# Fitting a minibinder to holo-[acyl-carrier-protein] synthase

An arginine on one helix of the target stood out at this site, meeting both the backbone and the acidic side chains of the starting binder. The target was holo-[acyl-carrier-protein] synthase from Nocardiaceae, and its partner was an 89-residue minibinder. All structures and binding changes here were computed by a model, not measured.

Target sequence: MTVRRGNVATPRIGCDVVTVADVARSIDLFGDRYLRRIFTPHELSVCTGAARTQRLAARFAAKEAVMKVLRPRDEAIPWRSIEIRREPWGGCSVQLDGNAAARASDEQLTDFQVSLSHEPEYALATVAATRTAVTEREQA

Starting binder: MFSHSLYRRLQHFIAALFGDDDDDVDIDEIVKGFSPEQKEKARKFLLVLRKGAKSKNYKKKIKENFSEEEVDEAIQIILQNGGVNLSNQ

The two are predicted to dock like this:
């Protein structure tokens, strides 16, 4: 009997919806403290204009969706260790560092993809990543 | 028992006030100047929330210690009084 190892790739998906008014109230109450603790300098620099709060809410939702993909156990995943970058081609990408990157590595997660959408009342984010796991198959 | 919107608001509170860094807010400074009754309610709530944030089980800690109405009231007290105090942090 021969055991052969192979890799199996399966998707992991997370999504989240955020009420834009909750973000607005938090900015109103906590000001710069709320913004600096959650968003990276890059994220703050690209979330501007009349839809600023909607864009921030979408990134909050994206960070939550990433956390659902990471499935942390007892460790804290800082908000700013998950960065949702705006790319020159018009979409967004996920950049992980610190505890988020370490957790992704522990879970064999790669190829994070994100899509954002927002309206005045709600923002939505969907995240997908590829989980690669080693399987064993009996070869007779 | 607790609505999803209430837990979402708690998430934003935790994100602003507490976490794993050295920048956690001094609760006694937040409630300074509140009426005695409001101070007791807000302080009790904030202490439980901080403990839950540090251990990543705030939903369980809040549910074990407060009714949904008590949480909503504590949030309203903080919203009504906290802006000036929080801006000084």
């Amino acid at each position: 009997m021969t055991v052969r190892r192979g890799n199996v790739a399966t998707p992991r998906i997370g999504c989240d919806v955020v009420t834009v008014a909750d973000v607005a109230r938090s900015i109103d109450l906590f000001g710069d403290r709320y913004l600096r603790r959650i968003f990276t300098p890059h994220e703050l620099s690209v979330c501007t204009g009349a839809a600023r709060t909607q864009r921030l809410a979408a990134r909050f939702a994206a960070k939550e969706a990433v956390m659902k993909v990471l499935r942390p156990r007892d460790e804290a995943i800082p908000w700013r260790s998950i960065e949702i970058r705006r790319e020159p081609w018009g979409g967004c990408s996920v950049q992980l560092d610190g505890n988020a990157a370490a957790r992704a590595s522990d879970e064999q997660l790669t190829d994070f993809q994100v899509s954002l959408s927002h309206e005045p009342e709600y923002a939505l984010a969907t995240v997908a990543a590829t989980r690669t796991a080693v399987t064993e198959r009996e070869q007779a | 028992m607790f609505s999803h919107s209430l837990y979402r608001r708690l998430q934003h509170f935790i994100a602003a006030l507490f976490g794993d860094d050295d920048d956690d807010v001094d609760i006694d400074e937040i409630v300074k100047g509140f009426s005695p009754e409001q101070k007791e309610k807000a302080r009790k709530f904030l202490l439980v929330l901080r403990k839950g944030a540090k251990s990543k089980n705030y939903k369980k800690k809040i549910k074990e210690n407060f009714s949904e109405e008590e949480v909503d009231e504590a949030i309203q007290i903080i919203l009504q009084n906290g802006g000036v105090n929080l801006s000084n942090q």

A script chose the swaps, making each binder mutant from the best design so far.

## The first helix and the acidic loop

The first mutant changed alanine 16 to valine. The alanine lay against target Phe30 and Tyr34, its backbone hydrogen-bonded to target Arg33 and Arg37. The mutant's predicted affinity was far lower than that of the starting design. It could not be placed reliably on the target, so crowding by the branched side chain in these surroundings was only a possible explanation.

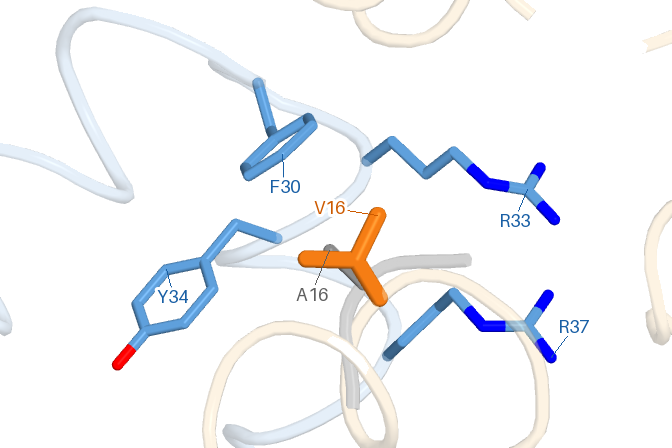
Alanine 16 (gray) to valine (orange), with target Phe30, Arg33, Tyr34 and Arg37 (blue). Only one of the repeated predictions is pictured each time, with dashes for its possible hydrogen bonds; the discussion ignores those that don't recur across predictions.

One turn earlier, histidine 12 to valine replaced a ring that touched target Asp22, Tyr34 and Phe60 and hydrogen-bonded to the tyrosine. The computed outcome was a loss of binding. Valine met target Phe30, Tyr34 and Phe60 without that bond, and binder Ala15 and Ala16 gave up some packing, which probably added to the cost.

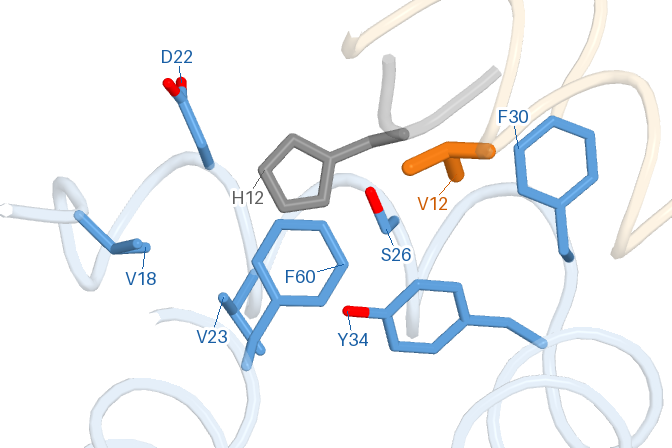
Histidine 12 to valine, among target residues including Asp22, Phe30, Tyr34 and Phe60.

In the binder's acidic loop, aspartate 24 to histidine altered a residue that only grazed target Arg33. Relative to the starting design, this made a poorer predicted binder. No dependable pose emerged, although removing negative charge near the target's arginines may have mattered.

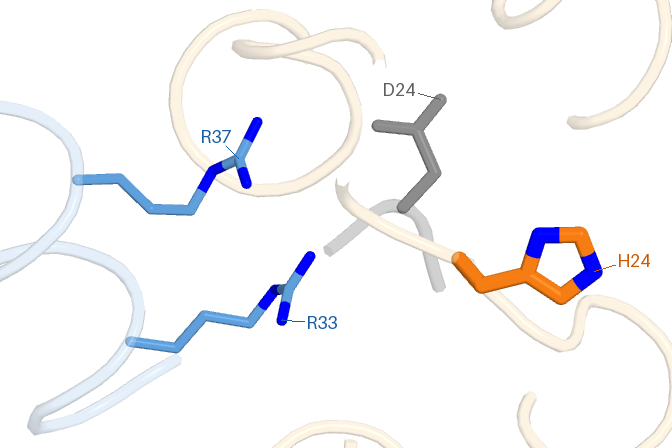
Aspartate 24 to histidine, laid onto the earlier pose, with target Arg33 and Arg37.

Phenylalanine 13 to histidine changed a ring resting on target Leu29 and Phe30. The model judged the swap destabilizing for binding. The mutant's placement was uncertain, but a smaller, more polar ring plausibly suited this hydrophobic patch less well.

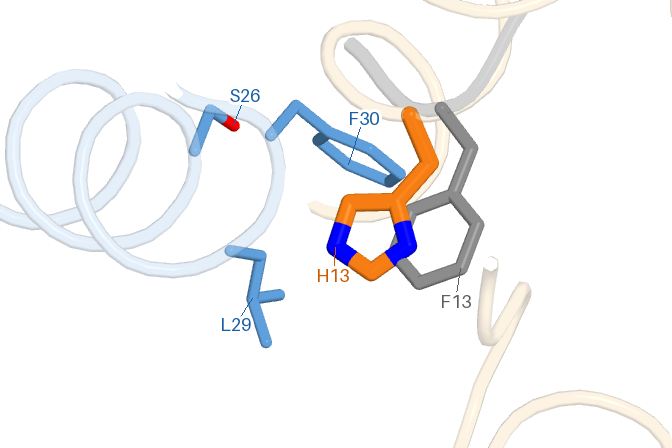
Phenylalanine 13 to histidine, with target Ser26, Leu29 and Phe30.

## The surface around target Leu29 and Phe30

Isoleucine 78 to valine shortened a side chain in the binder's fifth helix that brushed target Leu29. Adding this swap was expected to leave binding about the same. Valine had no lasting target contact, and binder Leu86 also left that leucine, suggesting that neither contact counted for much here. The starting design remained the best so far.

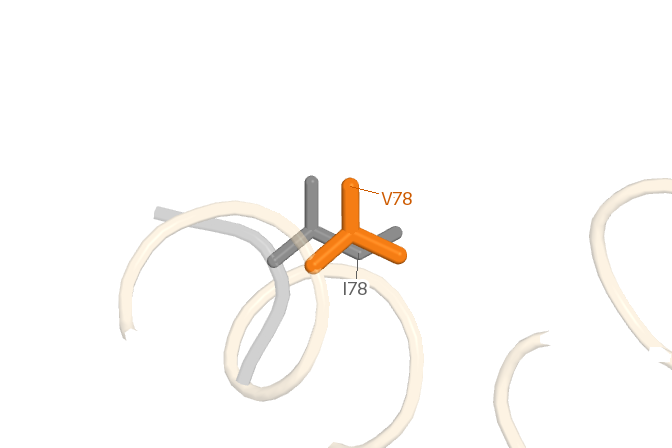
Isoleucine 78 to valine, with no target residue near enough to draw.

The next mutant combined histidine 12 to valine, alanine 16 to valine and serine 87 to lysine. The histidine and alanine sat among the target's aromatic rings, whereas the serine, in the fifth helix, had no regular partner. The modelled hold on the target tightened, and all three swaps were carried forward.

The binder shifted, setting its Val12 against target Tyr34, Phe60 and Trp79, while its Val16 kept the alanine's contacts. Binder Lys87 touched target Leu29 and hydrogen-bonded to the backbone of target Asp28, and binder Arg8 gained a salt bridge to target Glu64. Each valine had been unfavorable alone. Perhaps they fitted together in the new pose, or the lysine helped establish it; no single swap could be given the credit.

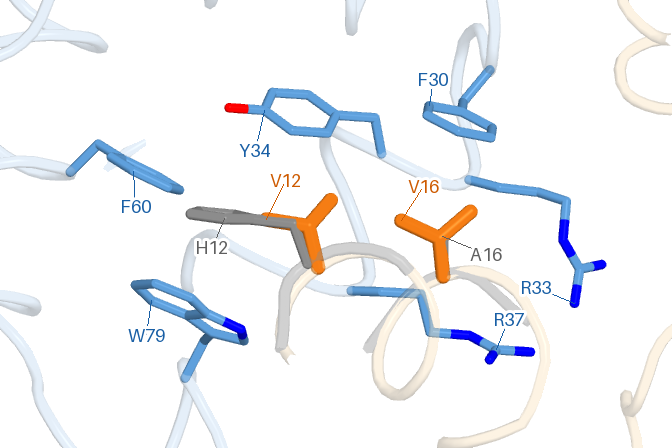
Histidine 12 to valine and alanine 16 to valine, with the old binder laid onto the new pose beside target Phe30, Arg33, Tyr34, Arg37, Phe60 and Trp79.

## The target loop and the edges of the site

Isoleucine 14 to valine trimmed a first-helix residue in faint contact with Ala76, in a target loop. Predicted affinity fell below that of the best design so far. Valine made no consistent contact, and binder Tyr58 and Lys59 lost hydrogen bonds to the backbone of target Asp74 and Arg73, respectively. The extra methyl group may have helped seat the binder against this loop.

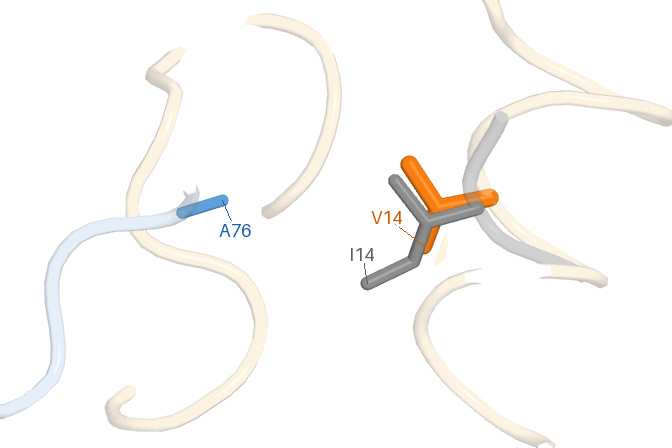
Isoleucine 14 to valine, with target Ala76.

Arginine 8 to tyrosine came with leucine 17 to isoleucine and lysine 59 to isoleucine. In the first helix, the arginine formed salt bridges with target Asp16 and Glu64, and the leucine skimmed target Arg33 and Arg37. The lysine, in the fourth helix, contacted target Arg73 and Asp74. The outcome was a predicted loss of binding.

In a shifted pose, binder Tyr8 lay against target Asp22, Val23 and Phe60 and hydrogen-bonded to target Tyr34. Binder Ile17 stayed marginal, and binder Ile59 disengaged. The lost charge pairing may have outweighed the new packing, but the swaps were not tested separately.

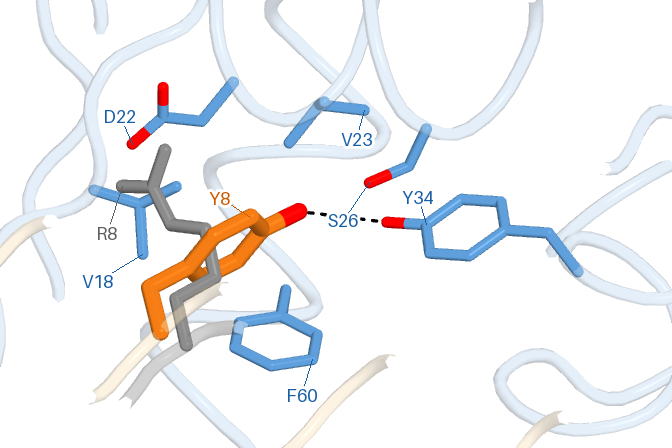
Arginine 8 to tyrosine, with the old binder laid onto the new pose near target residues including Asp22, Val23, Tyr34 and Phe60.

Tyrosine 58 to tryptophan enlarged a fourth-helix ring lying along target Asp74, Glu75 and Ala76, with a hydrogen bond between its backbone and the aspartate's. Compared with the best design so far, the mutant was modelled as a poorer binder. Of those partners tryptophan kept only Ala76, suggesting that the bulkier ring could not follow the loop as closely.

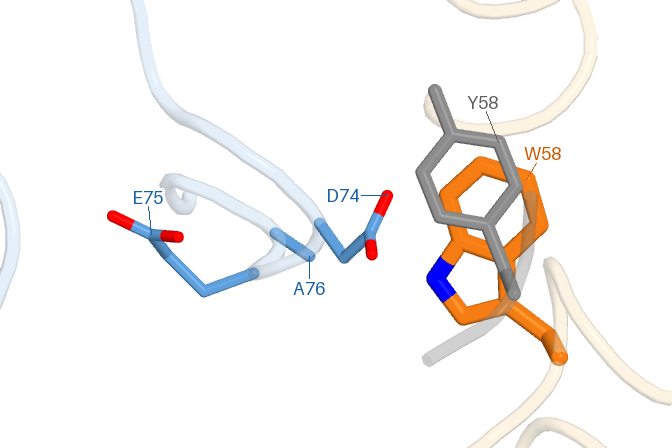
Tyrosine 58 to tryptophan, with target Asp74, Glu75 and Ala76.

Lysine 87 to arginine exchanged the side chain that reached target Leu29 and the backbone of target Asp28. The computed verdict was roughly neutral for binding, and lysine stayed. Arginine kept the hydrogen bond without the packing, so either long, positive donor apparently served.

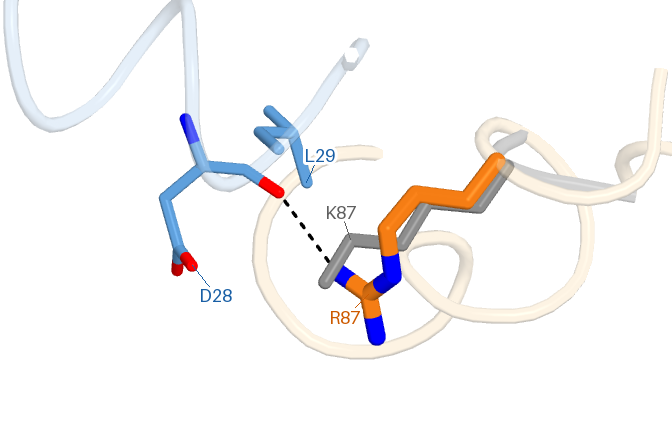
Lysine 87 to arginine, with target Asp28 and Leu29.

## Target Trp79 and its surroundings

Alanine 15 to glycine removed a methyl group from a first-helix residue whose backbone hydrogen-bonded to target Arg37. Adding the swap was predicted to tighten binding, and it was kept. Glycine preserved the bond, while binder Ile14 settled onto target Ala76 and binder Val16 onto target Arg33 and Ile38. Although hydrogen bonds were lost elsewhere and glycine usually destabilizes helices, its small size may have allowed a closer approach.

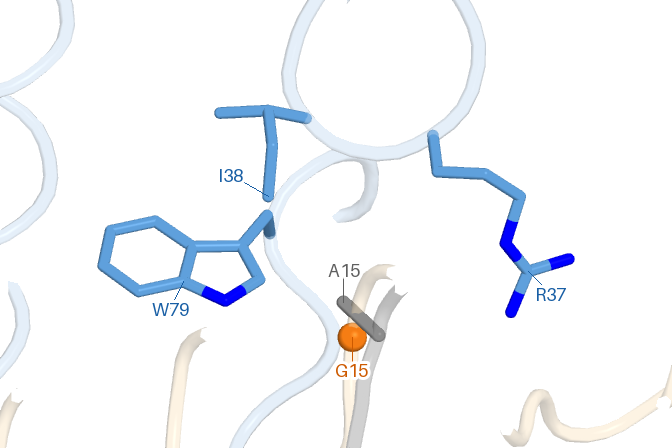
Alanine 15 to glycine, with target Arg37, Ile38 and Trp79.

Another mutant joined isoleucine 14 to tryptophan, glycine 15 to glutamate and aspartate 24 to serine. The old residues met target Ala76, Arg37 and, lightly, Arg33, respectively. The predicted hold became far looser. Tryptophan stayed on target Ala76 and glutamate touched target Arg37, Ile38, Pro78 and Trp79, but binder Asp23 lost its salt bridge and hydrogen bond to target Arg33. Added bulk in the helix or lost charge in the loop could have been responsible.

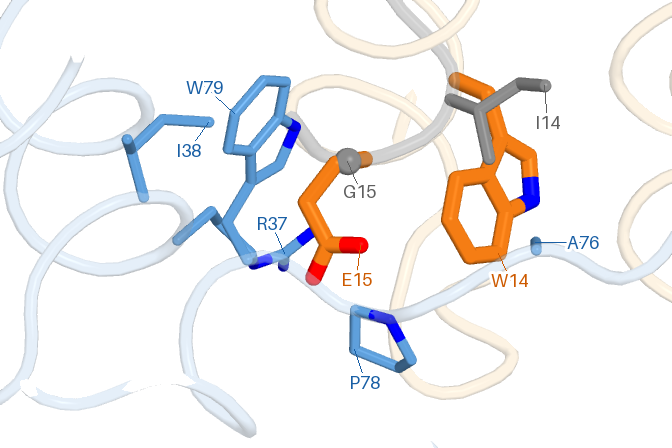
Glycine 15 to glutamate and isoleucine 14 to tryptophan, with target Arg37, Ile38, Ala76, Pro78 and Trp79.

Glutamine 11 to arginine changed a first-helix residue that hydrogen-bonded through its backbone to target Trp79. Computed affinity rose above that of the best design so far, and the swap was carried forward. Arginine retained the bond, lay against the tryptophan and formed a salt bridge with target Glu64. Its long stem and charged tip seemed to suit an aromatic ring beside an acid.

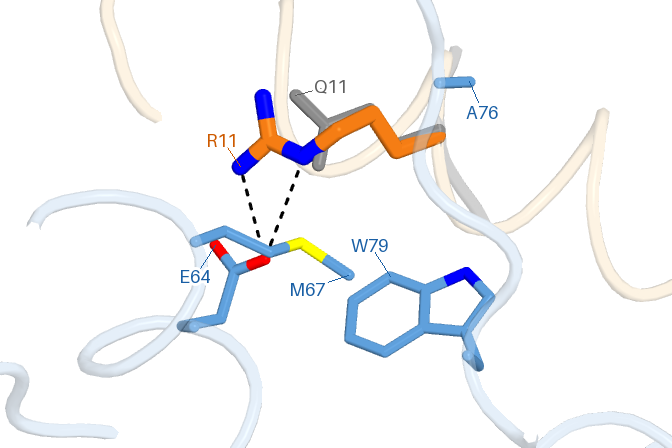
Glutamine 11 to arginine, with target Glu64, Met67, Ala76 and Trp79.

Tyrosine 58 to histidine replaced the ring still spanning target Asp74, Glu75 and Ala76. The modelled outcome was a large loss of binding. Histidine found no stable partner, and binder Ile14 and Lys56 also lost packing on the loop. Together with the tryptophan result, this suggested that tyrosine's particular size and shape mattered.

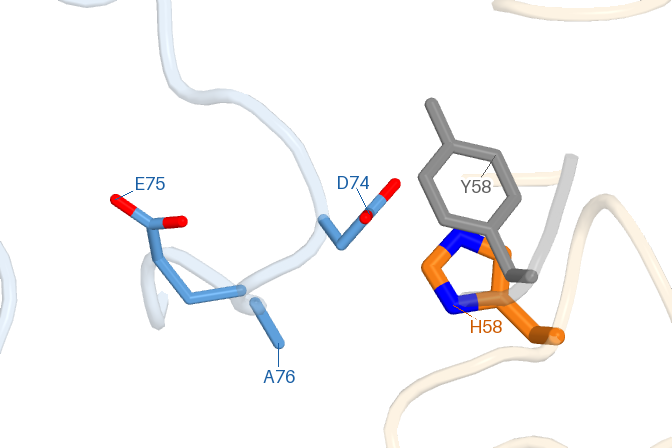
Tyrosine 58 to histidine, with target Asp74, Glu75 and Ala76.

Arginine 11 to lysine altered the residue engaging target Glu64 and Trp79. Relative to the best design so far, it made a far poorer predicted binder. Lysine kept the salt bridge and packing, but the pose moved and the backbone bond to the tryptophan disappeared. Binder Arg8 also lost its salt bridge to target Glu64, and binder Gly15 its bond to target Arg37. Charge alone appeared insufficient; arginine's flat, branched tip may have helped orient the helix.

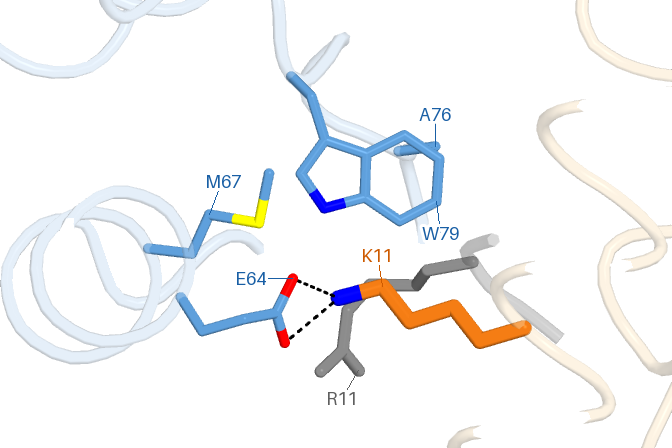
Arginine 11 to lysine, with target Glu64, Met67, Ala76 and Trp79.

## The ends of the first helix

Leucine 17 to glutamate placed an acid where the binder lightly touched target Phe30, Arg33 and Arg37. This swap was expected to weaken binding. Glutamate only brushed the arginines and formed no salt bridge, so it may have sacrificed hydrophobic surface for little return, though these sparse contacts left the cause unclear.

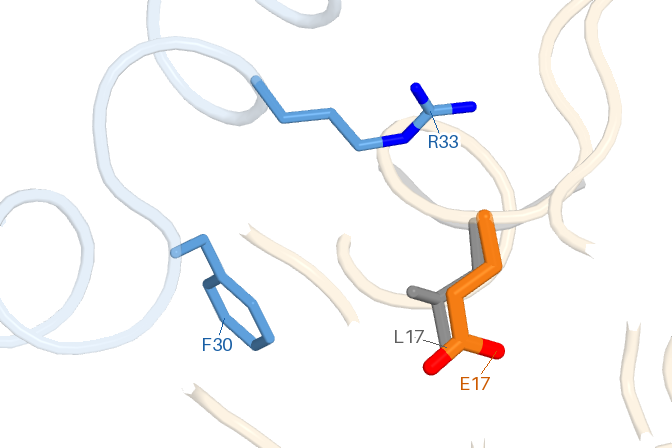
Leucine 17 to glutamate, with target Phe30 and Arg33.

Histidine 4 to glutamine changed a residue at the fringe of target Asp16, Glu64 and Lys68. The model's verdict was about neutral for binding, and histidine stayed. Glutamine made no persistent contact, consistent with a position that contributed little.

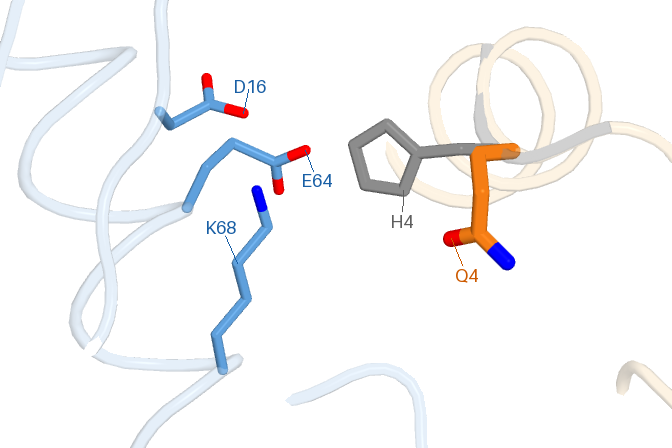
Histidine 4 to glutamine, with target Asp16, Glu64 and Lys68.

Just beyond the helix, glycine 19 to aspartate added a side chain where the binder grazed target Arg37. The predicted hold was neither appreciably tighter nor looser, and the swap was not kept. Aspartate touched target Pro78, and the backbone of binder Asp23 bonded to target Arg37, but these contacts brought no evident benefit.

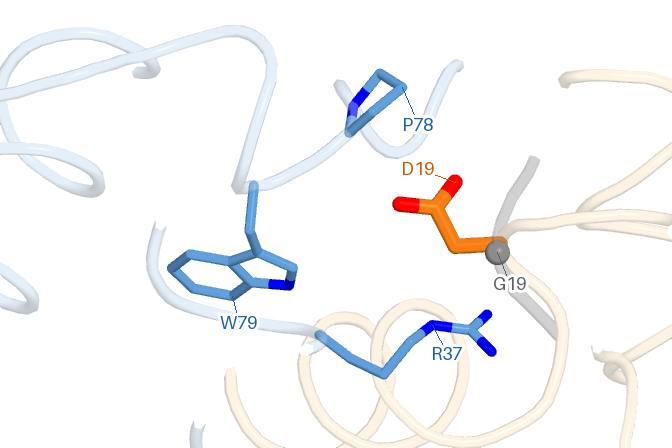
Glycine 19 to aspartate, with target Arg37, Pro78 and Trp79.

## The whole interface

The best design overall carried glutamine 11 to arginine, histidine 12 to valine, alanine 15 to glycine, alanine 16 to valine and serine 87 to lysine. It was predicted to bind far better than the start.

Final binder: MFSHSLYRRLRVFIGVLFGDDDDDVDIDEIVKGFSPEQKEKARKFLLVLRKGAKSKNYKKKIKENFSEEEVDEAIQIILQNGGVNLKNQ

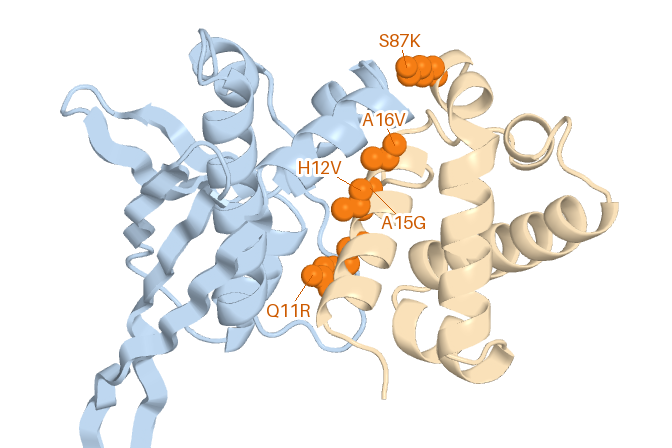
The final complex, with the target pale blue, the binder pale orange and side chains that differ from the start as orange spheres.

The predictions favored a first helix with a positive stretch followed by a compact hydrophobic one. Binder Arg8 paired with target Asp16 and Glu64, and binder Arg11 joined target Glu64 and Trp79. Binder Val12 and Val16 fitted the aromatic surface, though they were favored only when introduced together with Lys87. Between them, the binder did best with Phe13 on target Phe30, Ile14 on target Ala76 and glycine at position 15.

Around that helix, the model favored an acidic binder loop facing target Arg33, Arg36 and Arg37, and binder Tyr58 along target Asp74 to Ala76. Binder Leu79 and Leu86 covered target Leu29, while either lysine or arginine at binder position 87 reached the backbone of target Asp28.

The predictions argued against lysine at binder position 11, histidine at 13 or 24, valine at 14, glutamate at 17, and histidine or tryptophan at 58. Replacing binder Arg8 or enlarging positions 14 and 15 also looked unfavorable, though only combined swaps tested this. At the central positions, the modelled site appeared to need a side chain of the matching shape as well as the matching chemical class.